Mutating a helical minibinder against a bacterial Fic-like C-terminal domain

The surface this binder covered in the models ran along the target's N-terminal helix, across a neighboring short helix and the loop leading into it, and out to a lysine-bearing loop near the C-terminus. It mixed hydrophobic patches with many basic side chains. The target was the C-terminal domain of a bacterial Fic (filamentation induced by cAMP) protein, and the binder was a 73-residue design with two main helices.

Target sequence: MILEIIRDSLKKVTLVARSTVQDSDQVSDQDKTPTERLLSVLGNDTLSAAELMERLGLSHRPTFRKNYLNPALEQNLIERTIPDKPNSKNQKYRKRK

Starting binder: NKEIELLKSLFDLLYDILDDMKNALDDELDKISDKDKGEDSKEKKKYEKKIKEIDDIQDELEDIFDIIEKAAA

All structures and binding effects here came from computation, and none should be taken as an experimental result. Each variant was made from, and compared with, the current lead, which at first was the starting binder. Mutations always refer to the binder.

1. Predicted binding by the D19P, A71D variant trailed far behind that of the current lead. In helix 1, Asp19 had formed a salt bridge with target Arg61, while Ala71 at the end of helix 2 had rested against target Val21. The variant could not be placed reliably, so its new contacts were unknown. Proline removes the charge and disrupts a helical backbone, and aspartate is a poor neighbor for valine, so either mutation could have been responsible.

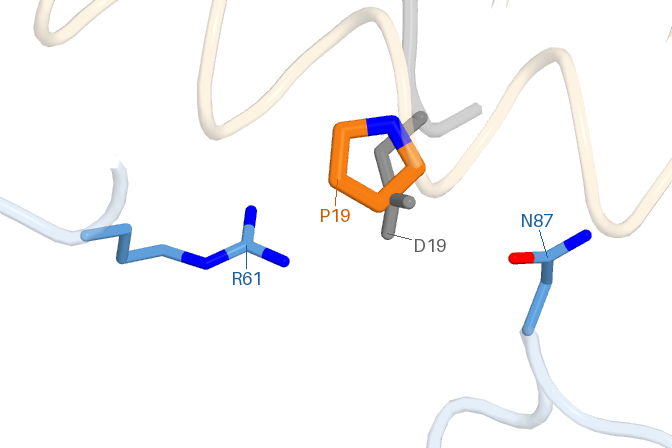
D19P near target Arg61 and Asn87, with the variant laid onto the earlier design's pose; in the close-ups, the old side chain is gray, the new one orange and the target's residues blue. These views use one predicted model apiece and draw its polar contacts as dashes; a bond that most other predictions lack is treated as absent in the text.

2. The pair modeled next was E53L with E62Q, and it appeared to impair binding severely. Both sites lay in helix 2, where Glu53 had sat near the like charge of target Glu4, and Glu62 had leaned on target Pro62 and Lys66. No trustworthy binding mode emerged. Removing a repulsion ought to help, so losing the acid beside the lysine was a plausible cause, though the two mutations were not separated.

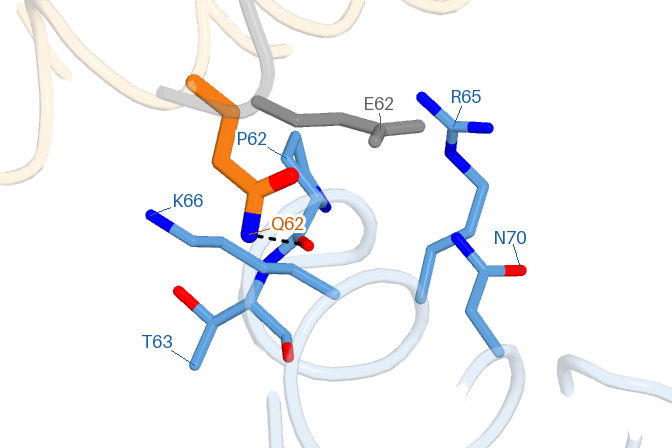
E62Q with target Pro62, Thr63, Arg65, Lys66 and Asn70.

3. In silico, the E60D, D63N variant's affinity was on par with the current lead's. Glu60 in helix 2 had lain against target Leu10 and Lys11 and hydrogen-bonded to Thr14, whereas the shorter aspartate only grazed them. Asn63 replaced the salt bridges from Asp63 to target Arg18 and Lys66 with a hydrogen bond to that lysine. Binder Asp27 also lost its bridge to target Lys85. These polar contacts seemed dispensable, perhaps because water competes well for exposed charges. The lead was unchanged.

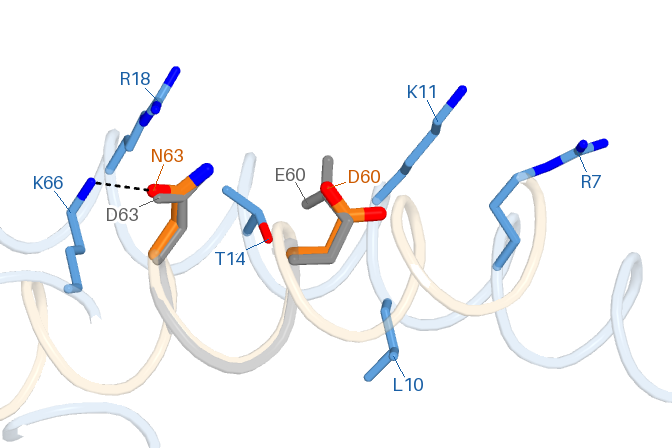
E60D and D63N with target Arg7, Leu10, Lys11, Thr14, Arg18 and Lys66.

4. Modeling D12N with I67V suggested poorer binding to the target. Asp12 in helix 1 had touched and hydrogen-bonded to target His60, and Ile67 in helix 2 had nestled among target Thr14, Ala17 and Arg18. The variant's position on the target was too uncertain to read contacts from. Valine is one carbon smaller and may have underfilled that patch, but the lost charge at position 12 was also a candidate.

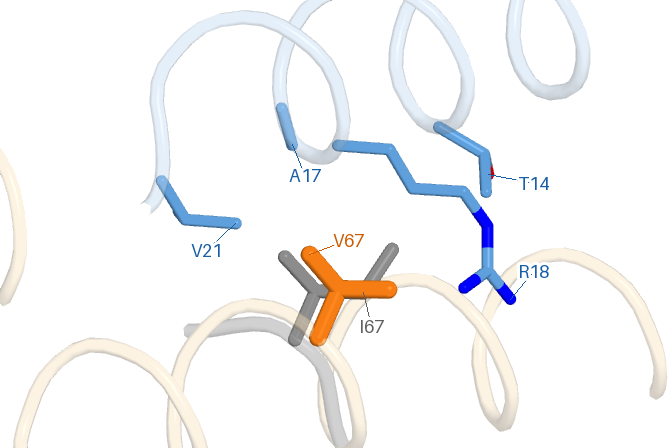
I67V with target Thr14, Ala17, Arg18 and Val21.

5. Computed binding by the E60G, A73K variant resembled that of the current lead, which stayed in place. Glycine gave up the contacts Glu60 had made with target Leu10 and Lys11 and only brushed Thr14. Position 73, at the binder's tip, had no lasting contact as either alanine or lysine. Together with variant 3, this suggested that the Glu60 side chain contributed little despite sitting in the interface.

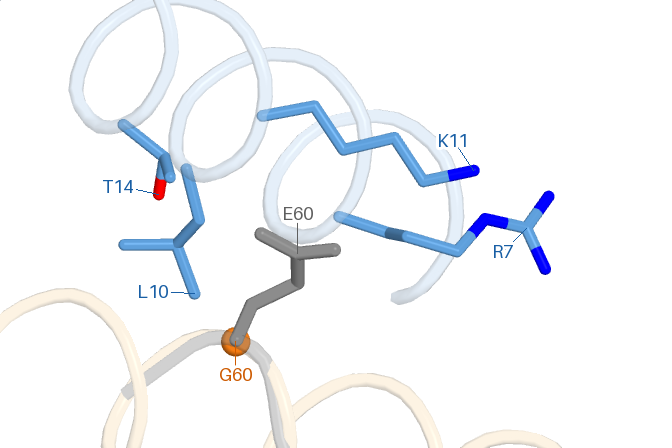
E60G with target Arg7, Leu10, Lys11 and Thr14.

6. K50L and L61V, modeled together in helix 2, appeared to leave binding unaffected and were not kept. Position 50 only skimmed target Leu3 with either side chain. Leu61 had pressed against target Leu10, while Val61 met target Pro62 instead, and the bridge from binder Asp27 to target Lys85 disappeared again. One hydrophobic contact may simply have substituted for another.

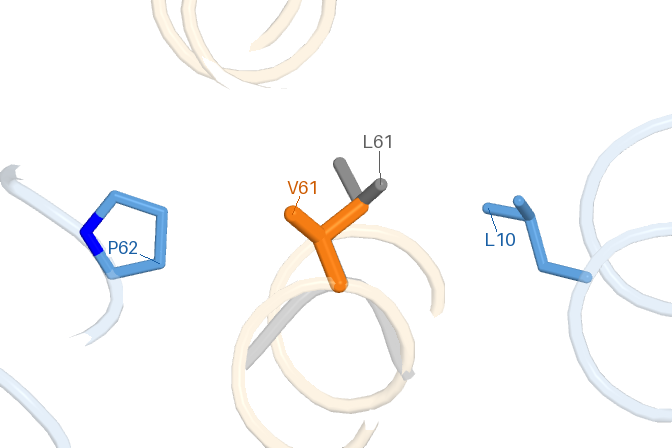
L61V with target Leu10 and Pro62.

7. The calculated affinity of the D26E variant was about level with the current lead's. Asp26 in helix 1 had hydrogen-bonded to target Asn87. The longer glutamate kept that bond, reached the same residue's backbone and lay against it. Elsewhere, binder Asp56 came against target Arg7, while Asp27 lost its bridge to target Lys85. The gains and the loss may have canceled, and the mutation was not adopted here.

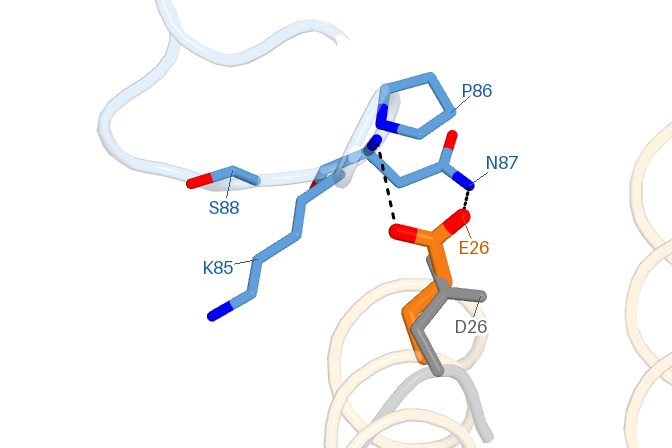
D26E with target Lys85, Pro86, Asn87 and Ser88.

8. Evaluating N23A suggested better binding to the target. Asn23 in helix 1 had contacted target Asn87 and hydrogen-bonded to its backbone, whereas alanine made only glancing contact with Asn87 and Lys89. Binder Asp26 now bonded to that backbone, and Asp19 gained a salt bridge to target Arg65, although binder Lys22 also came close to that arginine's like charge. The small, helix-favoring alanine may have let helix 1 settle more comfortably against the loop. This variant became the current lead.

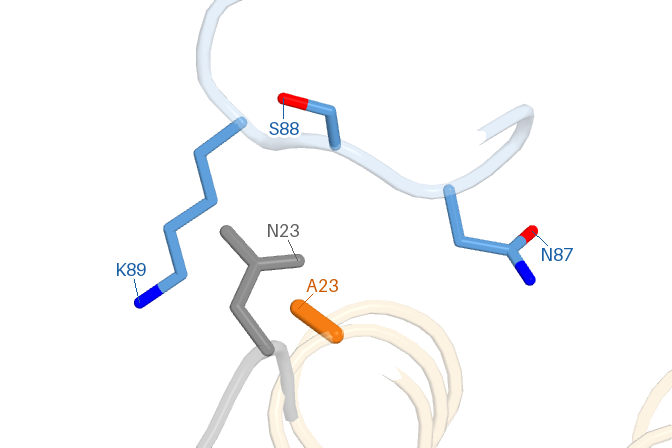
N23A with target Asn87, Ser88 and Lys89.

9. Predicted binding by the L13K, D19N variant fell short of the current lead's. Position 13 in helix 1 had no stable target contact before or after. Asp19 had bridged target Arg61 and Arg65, but neutral asparagine scarcely reached Arg61. Binder Glu62 picked up a bridge to target Arg65 and Ile54 gained contact with target Leu3, evidently without making up the difference. The missing acid was the likelier cause, though Lys13 also added positive charge to a binder facing a basic surface.

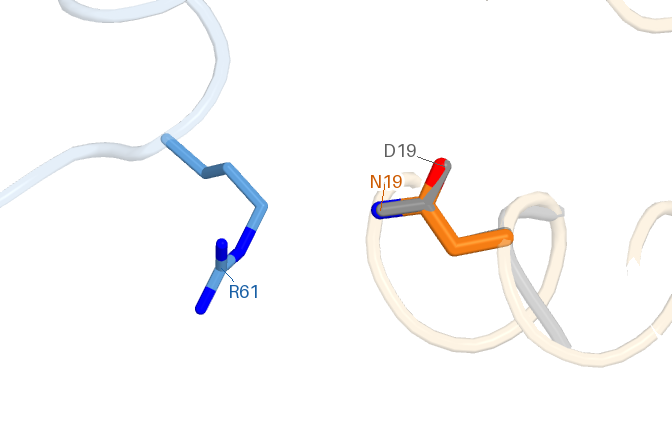
D19N near target Arg61, with the old binder laid onto the new pose.

10. The model of D12N with D26E indicated essentially unchanged binding. Asn12 stayed against target His60 but hydrogen-bonded to the backbone of target Arg61 rather than to the histidine. Glu26 retained the aspartate's contacts with target Asn87 and extended to Lys85 and the Ser88 backbone. The wider reach brought no clear predicted gain, and the lead stood. Tolerance of Asn12 here cast more suspicion on I67V in variant 4, although the backgrounds differed.

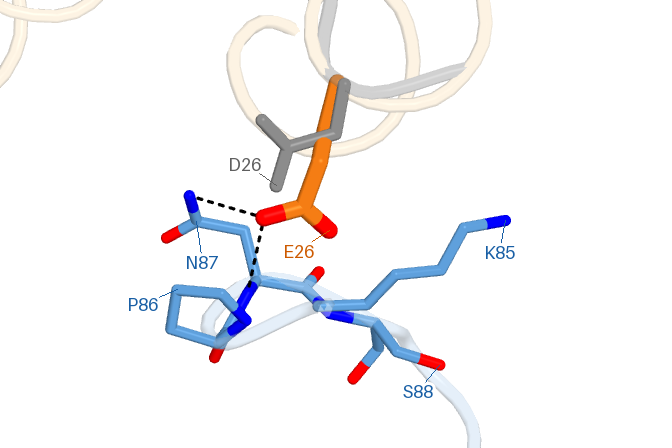
D26E with target Lys85, Pro86, Asn87 and Ser88, with the old binder laid onto the new pose.

11. In silico, the F65T variant's affinity declined steeply relative to the current lead. Phe65 in helix 2 had laid its ring against target His60 and Pro62, and with threonine there the complex had no dependable arrangement. As a lone mutation, this tied the loss directly to position 65. A small polar side chain presumably could not replace the broad, flat surface that suits histidine and proline rings.

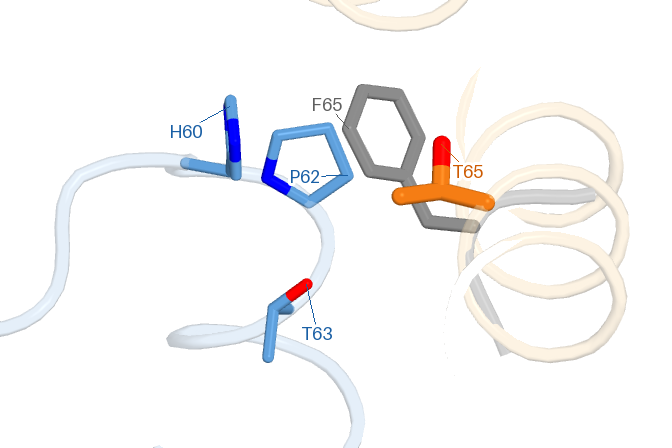
F65T with target His60, Pro62 and Thr63, with the variant laid onto the earlier design's pose.

12. The calculation for L6F with D19E suggested poorer binding. Position 6 in helix 1 stayed clear of the target with either residue. Glu19 kept the salt bridge to target Arg65 but lost the one Asp19 had made with Arg61. Charge alone therefore seemed insufficient, and aspartate's shorter reach may have been what let it engage both arginines. An indirect effect of Phe6 could not be excluded.

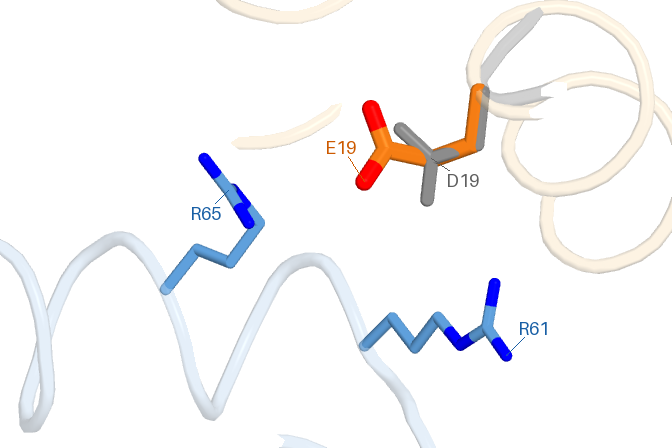
D19E with target Arg61 and Arg65, with the old binder laid onto the new pose.

13. Modeled binding by the L6M, F65I variant trailed that of the current lead. Position 6 again made no persistent contact. Ile65 still met target Pro62 but lost the phenylalanine's contact with His60. Binder Asp63 gained a bridge to target Arg18, and Asp26 lost its bond to the backbone of target Asn87. The milder decline than with threonine fitted the idea that hydrophobic bulk partly replaced the ring, though Met6 may have contributed.

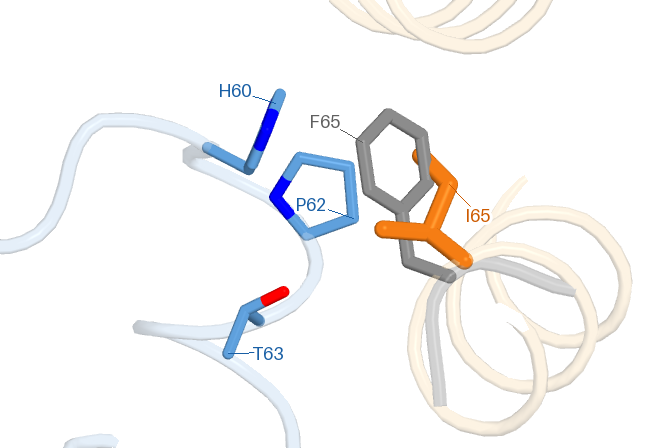
F65I with target His60, Pro62 and Thr63, with the old binder laid onto the new pose.

14. D16F was modeled with D66E, and the combination appeared to impair binding. Phe16 in helix 1 lay against target Arg61 where aspartate had formed a salt bridge. Glu66 in helix 2 stayed against target Lys66 and bridged to it, but lacked the hydrogen bond Asp66 had made to target Asn67. Binder Asp12 shifted its bonding from target His60 to Arg61, Ile67 gained contact with target Thr14, and Asp19 lost its bridge to Arg61. The bulky ring may have disturbed that arginine, but neither mutation was tested alone.

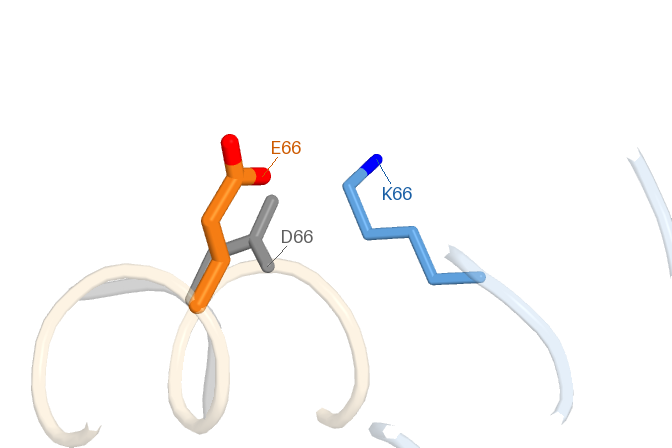
D66E with target Lys66, with the old binder laid onto the new pose.

15. The computed affinity of the D16V, D26E variant improved over the current lead's. Val16 also traded the salt bridge for packing against target Arg61, but this time the bridge from binder Asp19 survived. Glu26 again added contacts with target Lys85 and the Ser88 backbone, and the hydrogen bond from binder Asp12 moved from target His60 to the Arg61 backbone. Since D26E had seemed neutral in variants 7 and 10, a compact valine against the arginine's aliphatic stem was a plausible source of the gain, though the mutations may have cooperated. Both were carried forward.

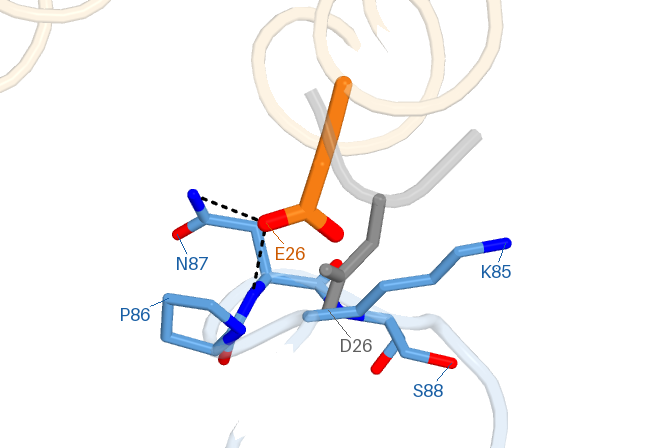
D26E with target Lys85, Pro86, Asn87 and Ser88.

16. Assessing K2F with D12N suggested better binding to the target. Position 2, at the start of helix 1, made no sustained contact either way. Asn12 did what Asp12 had done in the lead, touching target His60 and hydrogen-bonding to the Arg61 backbone. The contacts did not explain the predicted gain, and neither mutation could be credited alone. This variant became the current lead.

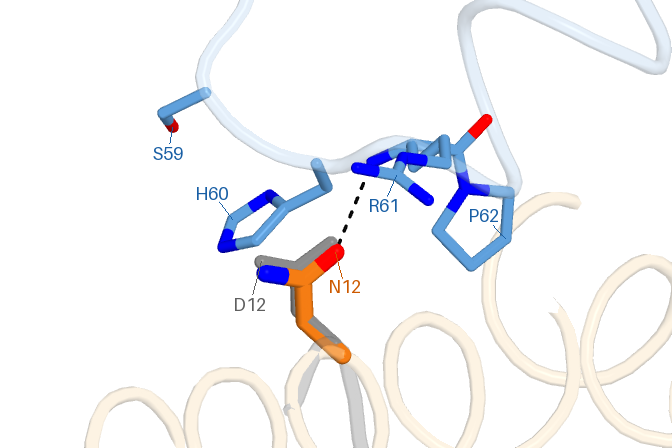
D12N with target Ser59, His60, Arg61 and Pro62.

17. Predicted binding by the K46E variant resembled that of the current lead. Position 46 in helix 2 had no regular contact with the target as lysine or glutamate, and the only new contact was between binder Ile64 and target Thr14. The reversed charge was probably too distant to matter, and it was not kept.

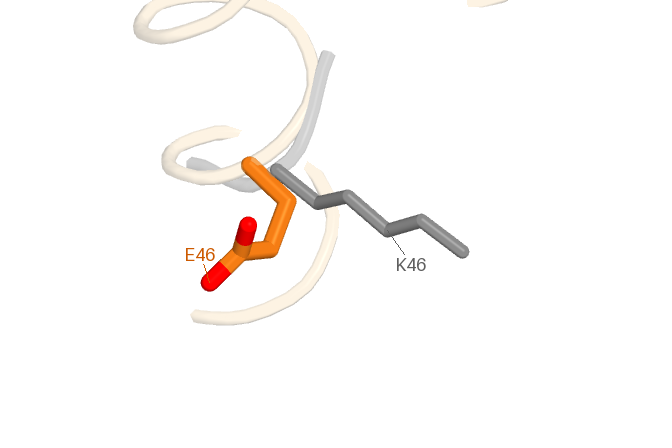
K46E, with no target residue close enough to be drawn.

The best design overall was variant 16, carrying K2F, D12N, D16V, N23A and D26E. Its predicted binding was far better than the starting binder's, and its interface was modeled with confidence.

Final binder: NFEIELLKSLFNLLYVILDDMKAALEDELDKISDKDKGEDSKEKKKYEKKIKEIDDIQDELEDIFDIIEKAAA

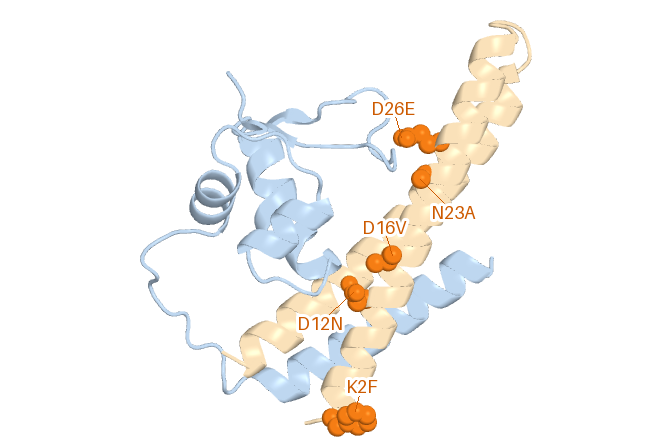
The whole final complex, with the target pale blue, the binder pale orange and the side chains that differ from the start as orange spheres.

For this target, the predictions most clearly favored an aromatic ring at binder position 65, against target His60 and Pro62. They also favored a short acid at 19, between target Arg61 and Arg65, and a small alanine at 23, facing the Asn87 loop. Less directly, they supported a compact hydrophobic residue at 16, a full-sized isoleucine at 67 and an acid at 62. Either acid served at 26, and either aspartate or asparagine at 12. Binder Tyr15 lay across target Arg61, Pro62 and Arg65, while Ile57 and Ile64 covered the hydrophobic face of the target's first helix, but none of these was mutated. Positions 46, 50, 60, 61, 63 and 73 tolerated the changes tried.

The predictions argued against smaller, nonaromatic residues at 65. From paired mutations only, they also cautioned against replacing Asp19 (especially with proline), putting a bulky ring at 16, or placing a charge at 71 beside target Val21.